Target, a DUF465 domain-containing protein from Microvirga: MDDTEFHNDKPPGDLKSAQMYSPNTKPLLQSLLSTLADIDFEYEQAKDKISKSSPDLNLKIRVLEKLKAQHQERRTPYIQQLAILQERMISPR

Starting nanobody: EVQLVESGGRLVRTGGSLRLSCAASGRTSGIGLMGWFRQAPGKEREVVAAITVANGSTWHADFVKGRFTISRDNAKNTVYLQMNSLKPEDTAVYYCAALVSESGSDNYDLYWGQGTQVTVSS

Predicted starting complex, target first:
């Protein structure tokens, strides 16, 4: 159970024929998308928690606005990398 | 704003086939990449397949290669996931996602659908 088991079927470790033009494109795409999914899920959970726990409407609005800004900032580097990766998928040299 | 609506998820038997659809609406002109994710109970979310809008280049995860195929209808802003040879481990909520460029800027955003349930019975 410790070595080479469940999702250990990684494809990219030995892709000799694709080393220069699409090195690790599959694992990078999967990693970026998984990270963004986690970030967005955490944001939805945090939004829900704030909506249910604060009785003060004005405070709630300000906290949610700050949460939204922090969420967008957290996503930005991964979104930018994903945009670059999609360009490589269009021109896979 | 872009809205994504998945459809087609249902109960199917092991070995069966199913086709999922994801229709995009709103400001769809900036969509550059669309894809499918899935999440089974108690497991991490994982990307299943992706397709570029500009030239239809595709990527599929190894665990579905040969069984699932992503495709796109350019005229309808709709992506599909054809799922064949389904197994119980394919049981999950399937999510559509789209990477969208805002107004031709460096500003991109990732939008998600609400998901469609696929259940594969043994």
């Amino acid at each position: 159970m410790d070595d080479t088991e469940f999702h250990n079927d990684k494809p990219p470790g030995d892709l000799k024929s694709a080393q220069m033009y699409s090195p690790n494109t599959k694992p990078l795409l999967q990693s970026l998308l998984s990270t963004l999914a986690d970030i967005d899920f955490e944001y939805e959970q945090a939004k829900d928690k704030i909506s249910k726990s604060s009785p003060d409407l004005n405070l709630k609005i300000r906290v949610l606005e700050k949460l939204k800004a922090q969420h967008q900032e957290r996503r930005t580097p991964y979104i930018q990398q994903l945009a670059i990766l999609q360009e490589r998928m269009i021109s896979p040299r | 704003e872009v809205q994504l609506v998945e459809s087609g998820g249902r109960l199917v038997r092991t070995g069966g086939s199913l086709r999922l659809s994801c229709a995009a609406s709103g400001r769809t002109s900036g969509i550059g990449l669309m894809g499918w994710f899935r999440q089974a109970p108690g497991k991490e979310r994982e990307v299943v397949a992706a397709i570029t809008v500009a030239n239809g280049s595709t990527w599929h995860a190894d665990f579905v290669k040969g069984r699932f195929t992503i495709s796109r209808d350019n005229a309808k802003n709709t992506v599909y996931l054809q799922m064949n040879s389904l197994k119980p481990e394919d049981t999950a909520v399937y999510y559509c996602a789209a990477l969208v460029s805002e107004s031709g800027s460096d500003n991109y955003d990732l939008y998600w659908g609400q998901g469609t349930q696929v259940t594969v019975s043994s």

The site lay along two helical stretches of the target. On one, Leu33, Leu36 and Ala37 offered a nonpolar surface, met largely by the nanobody's framework. On the other, a hydrophobic run of Ile79, Leu82, Ala83, Met89 and Ile90 faced the CDR loops, with Arg75 and Gln86 as polar partners. The structures and all effects on binding described here were computed by a prediction model, not measured. Numbering is sequential along each chain rather than by an antibody scheme.

## Design 1: A54I and N55K

Both substitutions fell in CDR2, where Ala54 and Asn55 touched target Ile90 and Asn55 also hydrogen-bonded to its backbone. The design was a poorer predicted binder than the start, with no reliable placement on the target. Added bulk or loss of the amide could have been responsible.

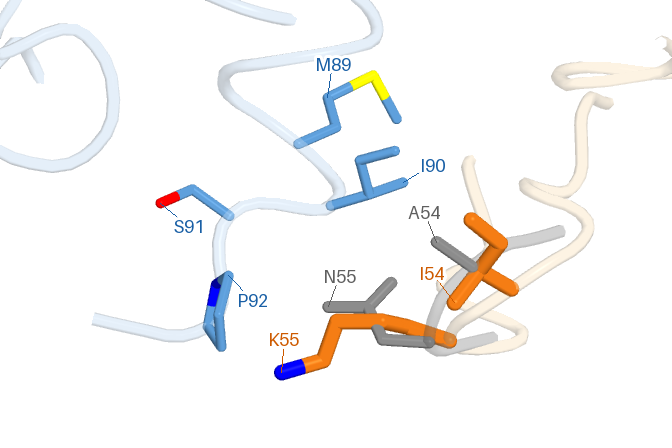
A54I and N55K near target Met89, Ile90, Ser91 and Pro92, with old side chains gray, new ones orange and target residues blue. Throughout, dashed lines are the polar contacts of just the one model drawn; the text counts only contacts that most of the models share.

## Design 2: L33F and L110F

Leu33 in CDR1 lay against target Leu82, Gln86 and Met89, while Leu110 in CDR3 touched Leu36 and made a backbone hydrogen bond to Arg75. Predicted binding was essentially unchanged, and the start remained the current lead. Phe110 additionally reached target Leu33, Ile79 and Leu82, but Phe33 gave up Met89 and a backbone hydrogen bond to Gln86, and framework Phe37 lost target Ala37. Gains and losses may have cancelled.

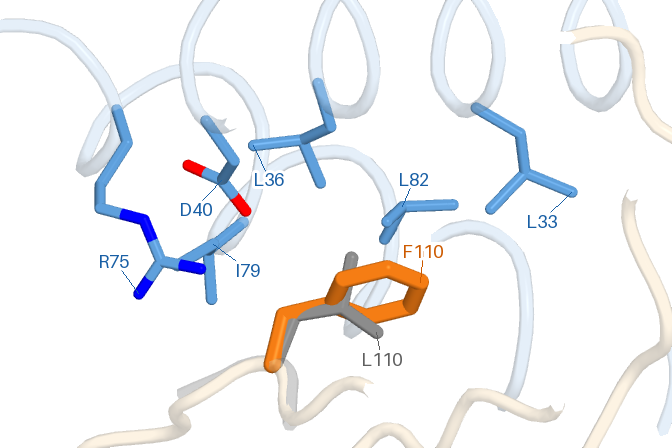
L110F among target Leu33, Leu36, Arg75, Ile79 and Leu82.

## Design 3: A54P

Ala54, resting against target Ile90, became proline. By the model, this design was more likely to bind, and it became the current lead. Pro54 kept the Ile90 contact; binder Ser57 lost its hydrogen bond to the target's Met89 backbone, where Asn55 now bonded instead. Since proline found no new partner, it may have helped by stiffening CDR2.

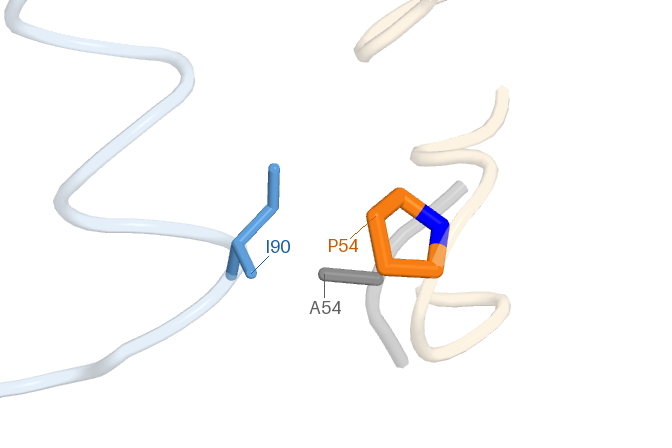
A54P beside target Ile90, with the old binder laid onto the new pose.

## Design 4: G32Q

Glutamine replaced Gly32 in CDR1, which only grazed target Gln86 and Ile90. The result was a far poorer predicted binder that the model could not dock with confidence. Glycine may have been needed for its small size or the backbone angles it allows.

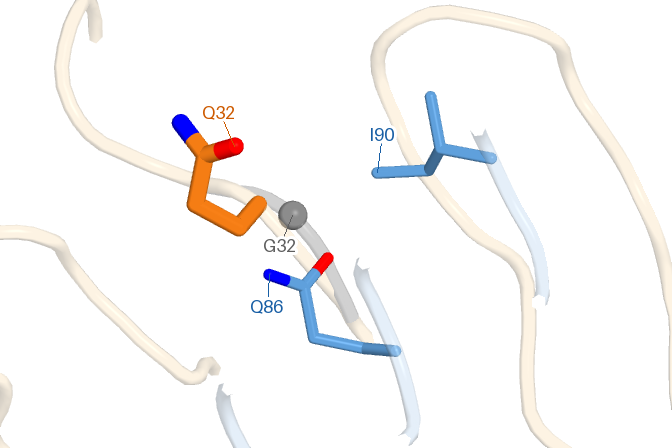
G32Q near target Gln86 and Ile90.

## Design 5: N55I

Asn55, bonded to the target's Met89 backbone and touching Ile90, was changed to isoleucine. The model judged binding far less likely and settled on no clear complex. Isoleucine's side chain cannot hydrogen-bond, which probably cost CDR2 an anchor.

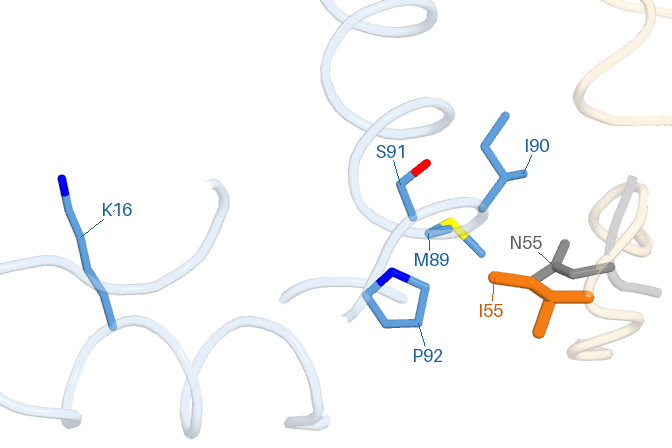
N55I with target Lys16, Met89, Ile90, Ser91 and Pro92.

## Design 6: N55Q

The same asparagine, at target Met89 and Ile90, became glutamine, which carries the amide one carbon farther out. This was a much poorer predicted binder, of uncertain orientation. An amide alone was apparently insufficient: asparagine's exact reach seemed to matter.

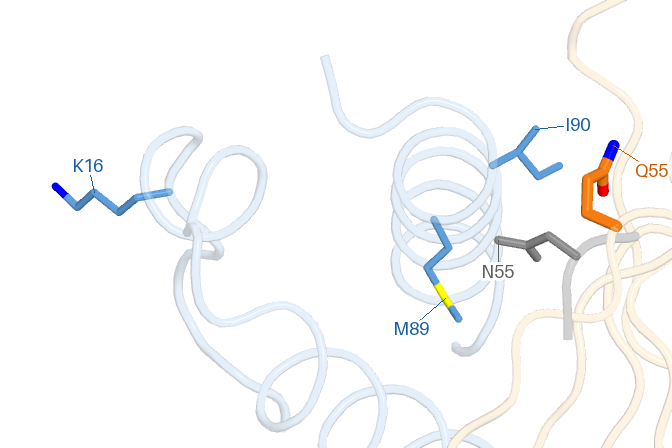
N55Q with target Lys16, Met89 and Ile90.

## Design 7: G32E and P54K

Charged residues replaced Gly32, at the fringe of target Gln86 and Ile90, and Pro54, against Ile90. The design was far less likely to bind, by the model, and had no dependable interface. Either substitution could have disturbed its loop's shape.

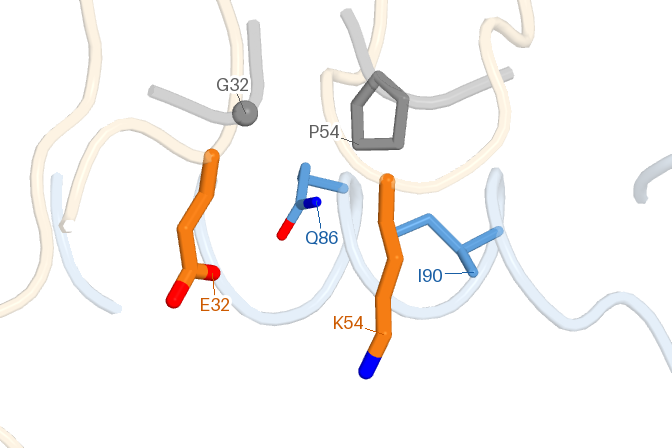
G32E and P54K near target Gln86 and Ile90.

## Design 8: P54N

Asparagine took the place of Pro54 against target Ile90. It made a poorer predicted binder, although Asn54 still touched Ile90. The contacts did not explain the drop; a more flexible loop or a polar group beside a hydrophobic partner might have caused it.

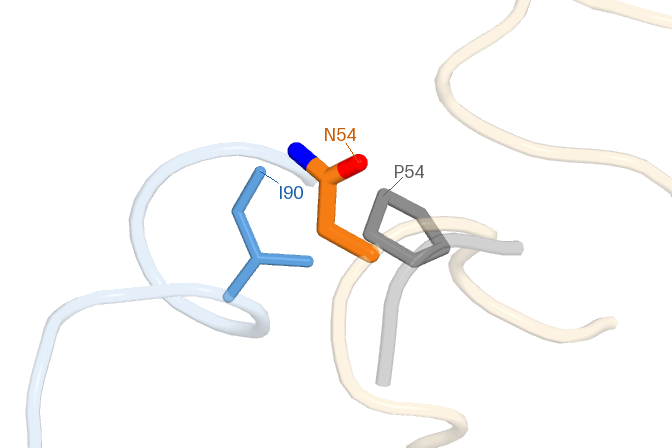
P54N beside target Ile90.

## Design 9: P54F

Pro54 was next exchanged for phenylalanine, offering its partner, target Ile90, a large nonpolar ring. Binding became far less likely in the model, which found no convincing arrangement. Hydrophobicity alone seemed inadequate at a position better suited to compact residues.

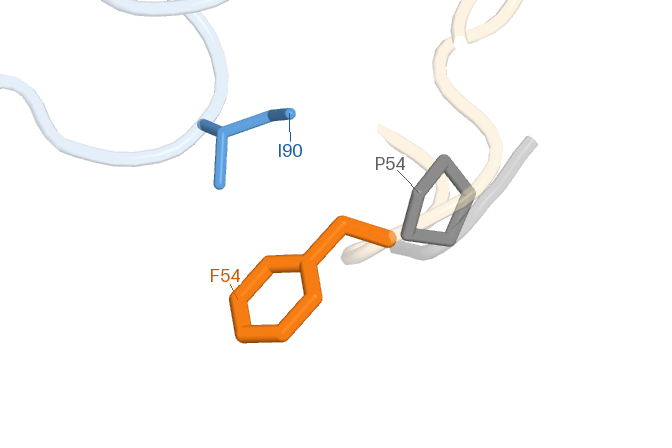
P54F beside target Ile90.

## Design 10: L110Y

Tyrosine replaced Leu110, which touched target Leu36 and bonded through its backbone to Arg75. This better predicted binder became the current lead, carrying Pro54 with it. Tyr110 kept both interactions and added target Ile79 and Leu82, so its ring probably helped by bridging the helices. Phenylalanine had reached similarly in design 2, where L33F may have masked a benefit.

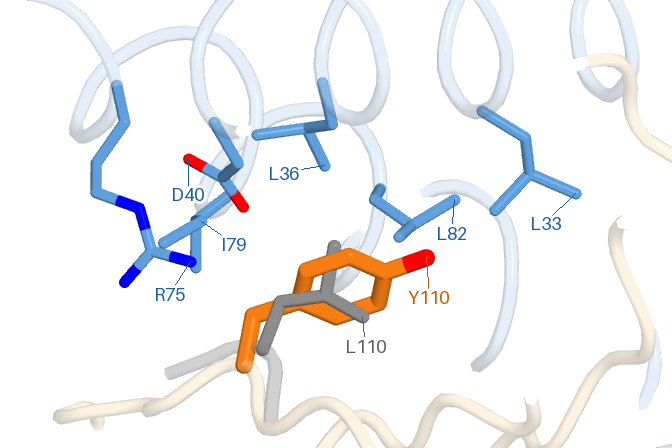
L110Y among target Leu36, Arg75, Ile79 and Leu82.

## Design 11: N55I and Y110V

Branched aliphatic residues replaced Asn55, at target Met89 and Ile90, and Tyr110, spanning Leu36, Ile79 and Leu82. The model rated the design far less likely to bind and could not place it reliably. N55I had been damaging alone, so the cost of the shorter valine remained unknown.

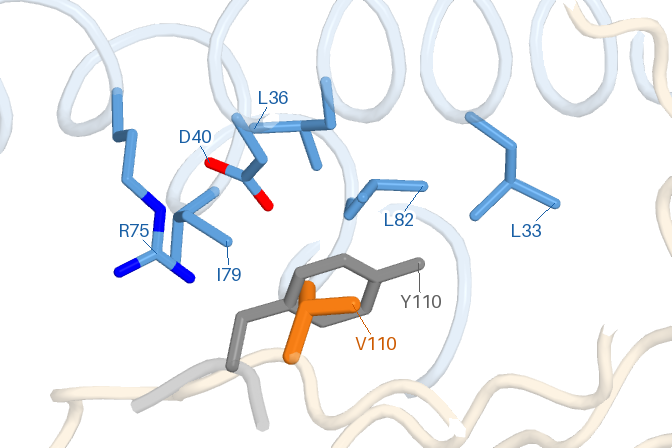
Y110V among target Leu36, Arg75, Ile79 and Leu82.

## Design 12: N55T and Y110L

Threonine replaced Asn55 at the target's Met89 backbone, and the helix-bridging Tyr110 reverted to leucine. A far poorer predicted binder resulted, without a well-defined complex. Only Thr55 distinguished it from design 3, suggesting that a short hydroxyl side chain could not stand in for asparagine.

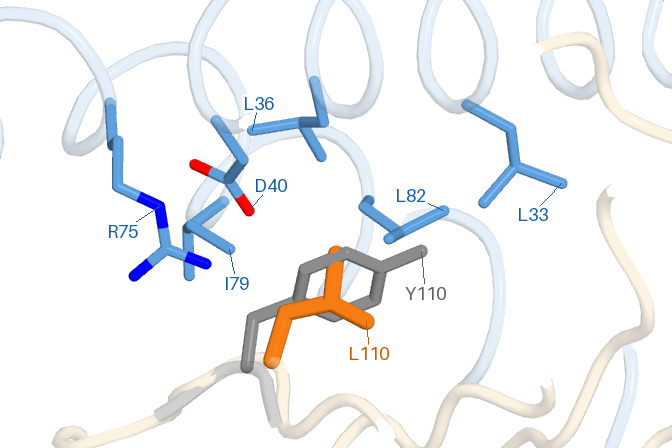
Y110L among target Leu36, Arg75, Ile79 and Leu82.

## Design 13: G32A and Y110R

Gly32, brushing target Gln86, gained a methyl group, while arginine replaced Tyr110 against Leu36, Ile79 and Leu82. By the model, the pair made binding much less likely and left the docking unresolved. Crowding in CDR1 and a charge on a hydrophobic patch were both plausible causes.

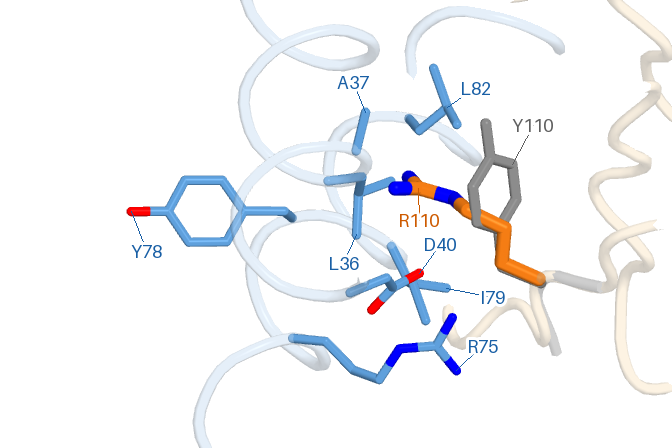
Y110R near target Leu36, Asp40, Arg75, Ile79 and Leu82, with the variant laid onto the earlier design's pose.

## Design 14: P54A and S103E

Pro54, on target Ile90, reverted to alanine, and CDR3 Ser103, which had no consistent target partner, became glutamate. The design was a far poorer predicted binder, with no trustworthy geometry. Losing proline probably contributed, but the start had docked with alanine, so Glu103 may also have hurt.

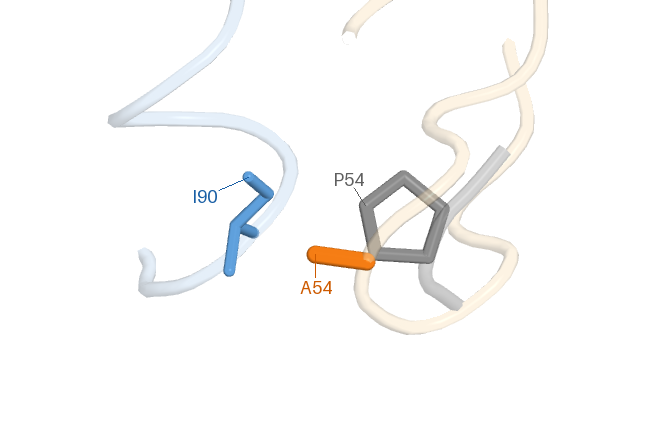
P54A beside target Ile90.

## Design 15: T52L and S101K

Thr52 in CDR2 lay against target Met89 and Ile90, whereas Ser101 in CDR3 made no lasting contact. With leucine and lysine in their places, the design was more likely to bind, by the model, and became the current lead. Leu52 kept both partners and added Gln86, while Lys101 found no regular partner. Binder Leu33 lost its packing against Gln86, as did Asn55 against Ile90. Leucine's larger nonpolar surface offered one explanation, but neither substitution was tested alone.

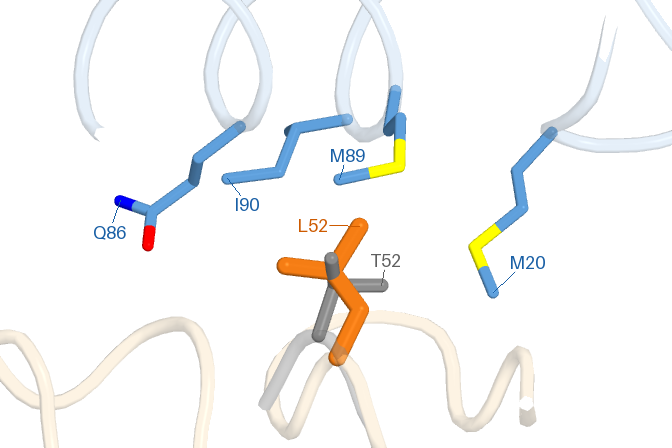
T52L among target Met20, Gln86, Met89 and Ile90.

## Design 16: G32I

Isoleucine replaced Gly32, still only skimming target Gln86. This gave a far poorer predicted binder that lacked a settled placement. Polar and nonpolar replacements had now fared alike, pointing to space or backbone shape as the constraint.

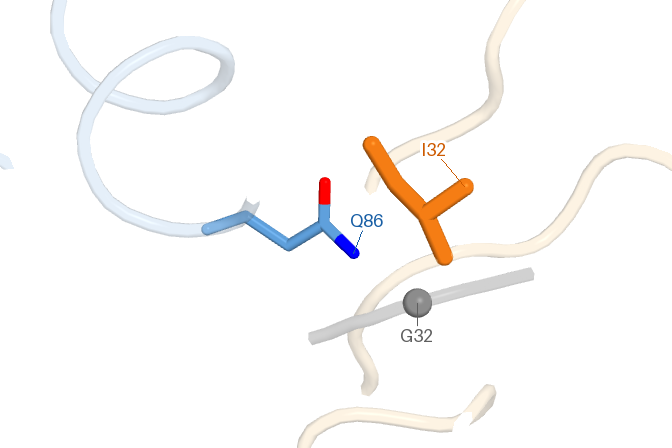
G32I near target Gln86.

## Design 17: L99T

Leu99 in CDR3, covering target Leu82, Ala83 and Gln86, became threonine. The model found binding far less likely and gave no reliable contacts. A shorter, more polar side chain presumably left this part of the helix poorly covered.

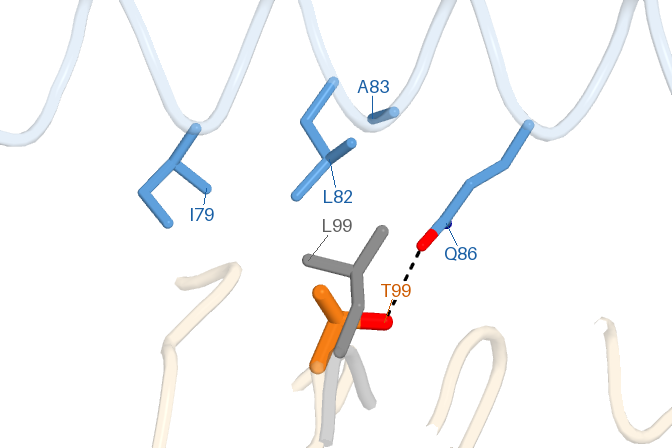
L99T facing target Ile79, Leu82, Ala83 and Gln86.

## Design 18: L33E

Glutamate replaced the binder's Leu33, which now touched target Leu33 and Leu82 and bonded through its backbone to Gln86. It was a much poorer predicted binder, and its position on the target was uncertain. Burying a carboxylate between leucines was probably too costly.

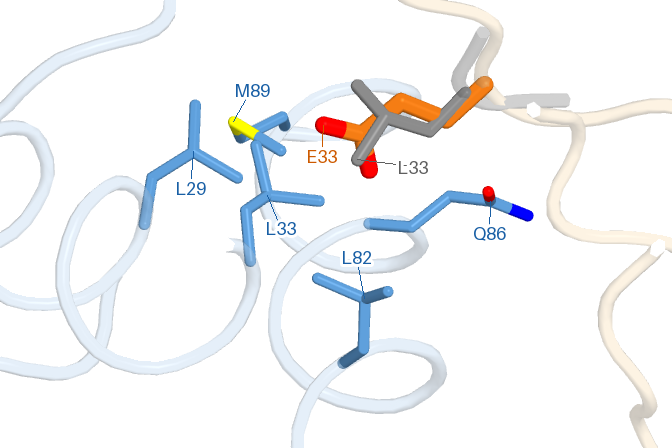
Binder L33E near target Leu33, Leu82, Gln86 and Met89, with the variant laid onto the earlier design's pose.

## What the target wants

Design 15 was the best overall, a far better predicted binder than the start, with a confidently modelled interface. It carried T52L, A54P, S101K and L110Y.

Final nanobody: EVQLVESGGRLVRTGGSLRLSCAASGRTSGIGLMGWFRQAPGKEREVVAAILVPNGSTWHADFVKGRFTISRDNAKNTVYLQMNSLKPEDTAVYYCAALVKESGSDNYDYYWGQGTQVTVSS

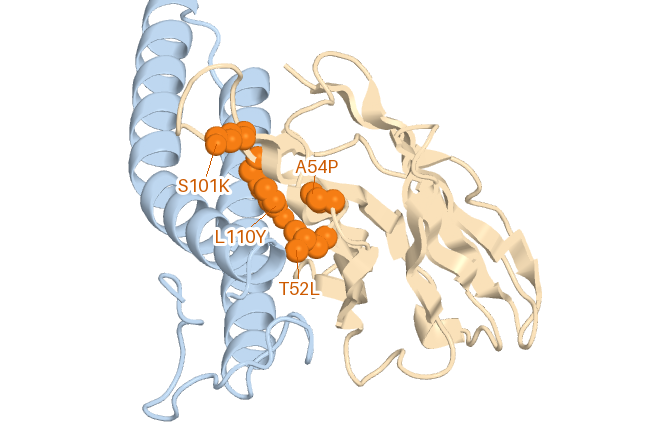
The final complex, with the target pale blue, the binder pale orange and side chains differing from the start as orange spheres.

The predictions favored hydrophobic coverage of both helices: leucines at binder positions 33 and 99 around target Leu82, and tyrosine at 110 bridging Leu36, Ile79 and Leu82. Near target Met89 and Ile90, they favored a compact proline at 54, a hydrogen-bonding asparagine at 55 and, in company with Lys101, leucine at 52.

Framework Phe37, Val47 and Trp112, with CDR2 Trp59, covered the first helix. Binder Asp109 formed a salt bridge with target Arg75, while Tyr108 and Trp112 hydrogen-bonded to target Glu87 and Asp40, respectively. None of these residues was varied.

The predictions argued against giving Gly32 a side chain, replacing Asn55, putting bulky or polar residues at 54, and introducing polarity or charge at 33 or 99.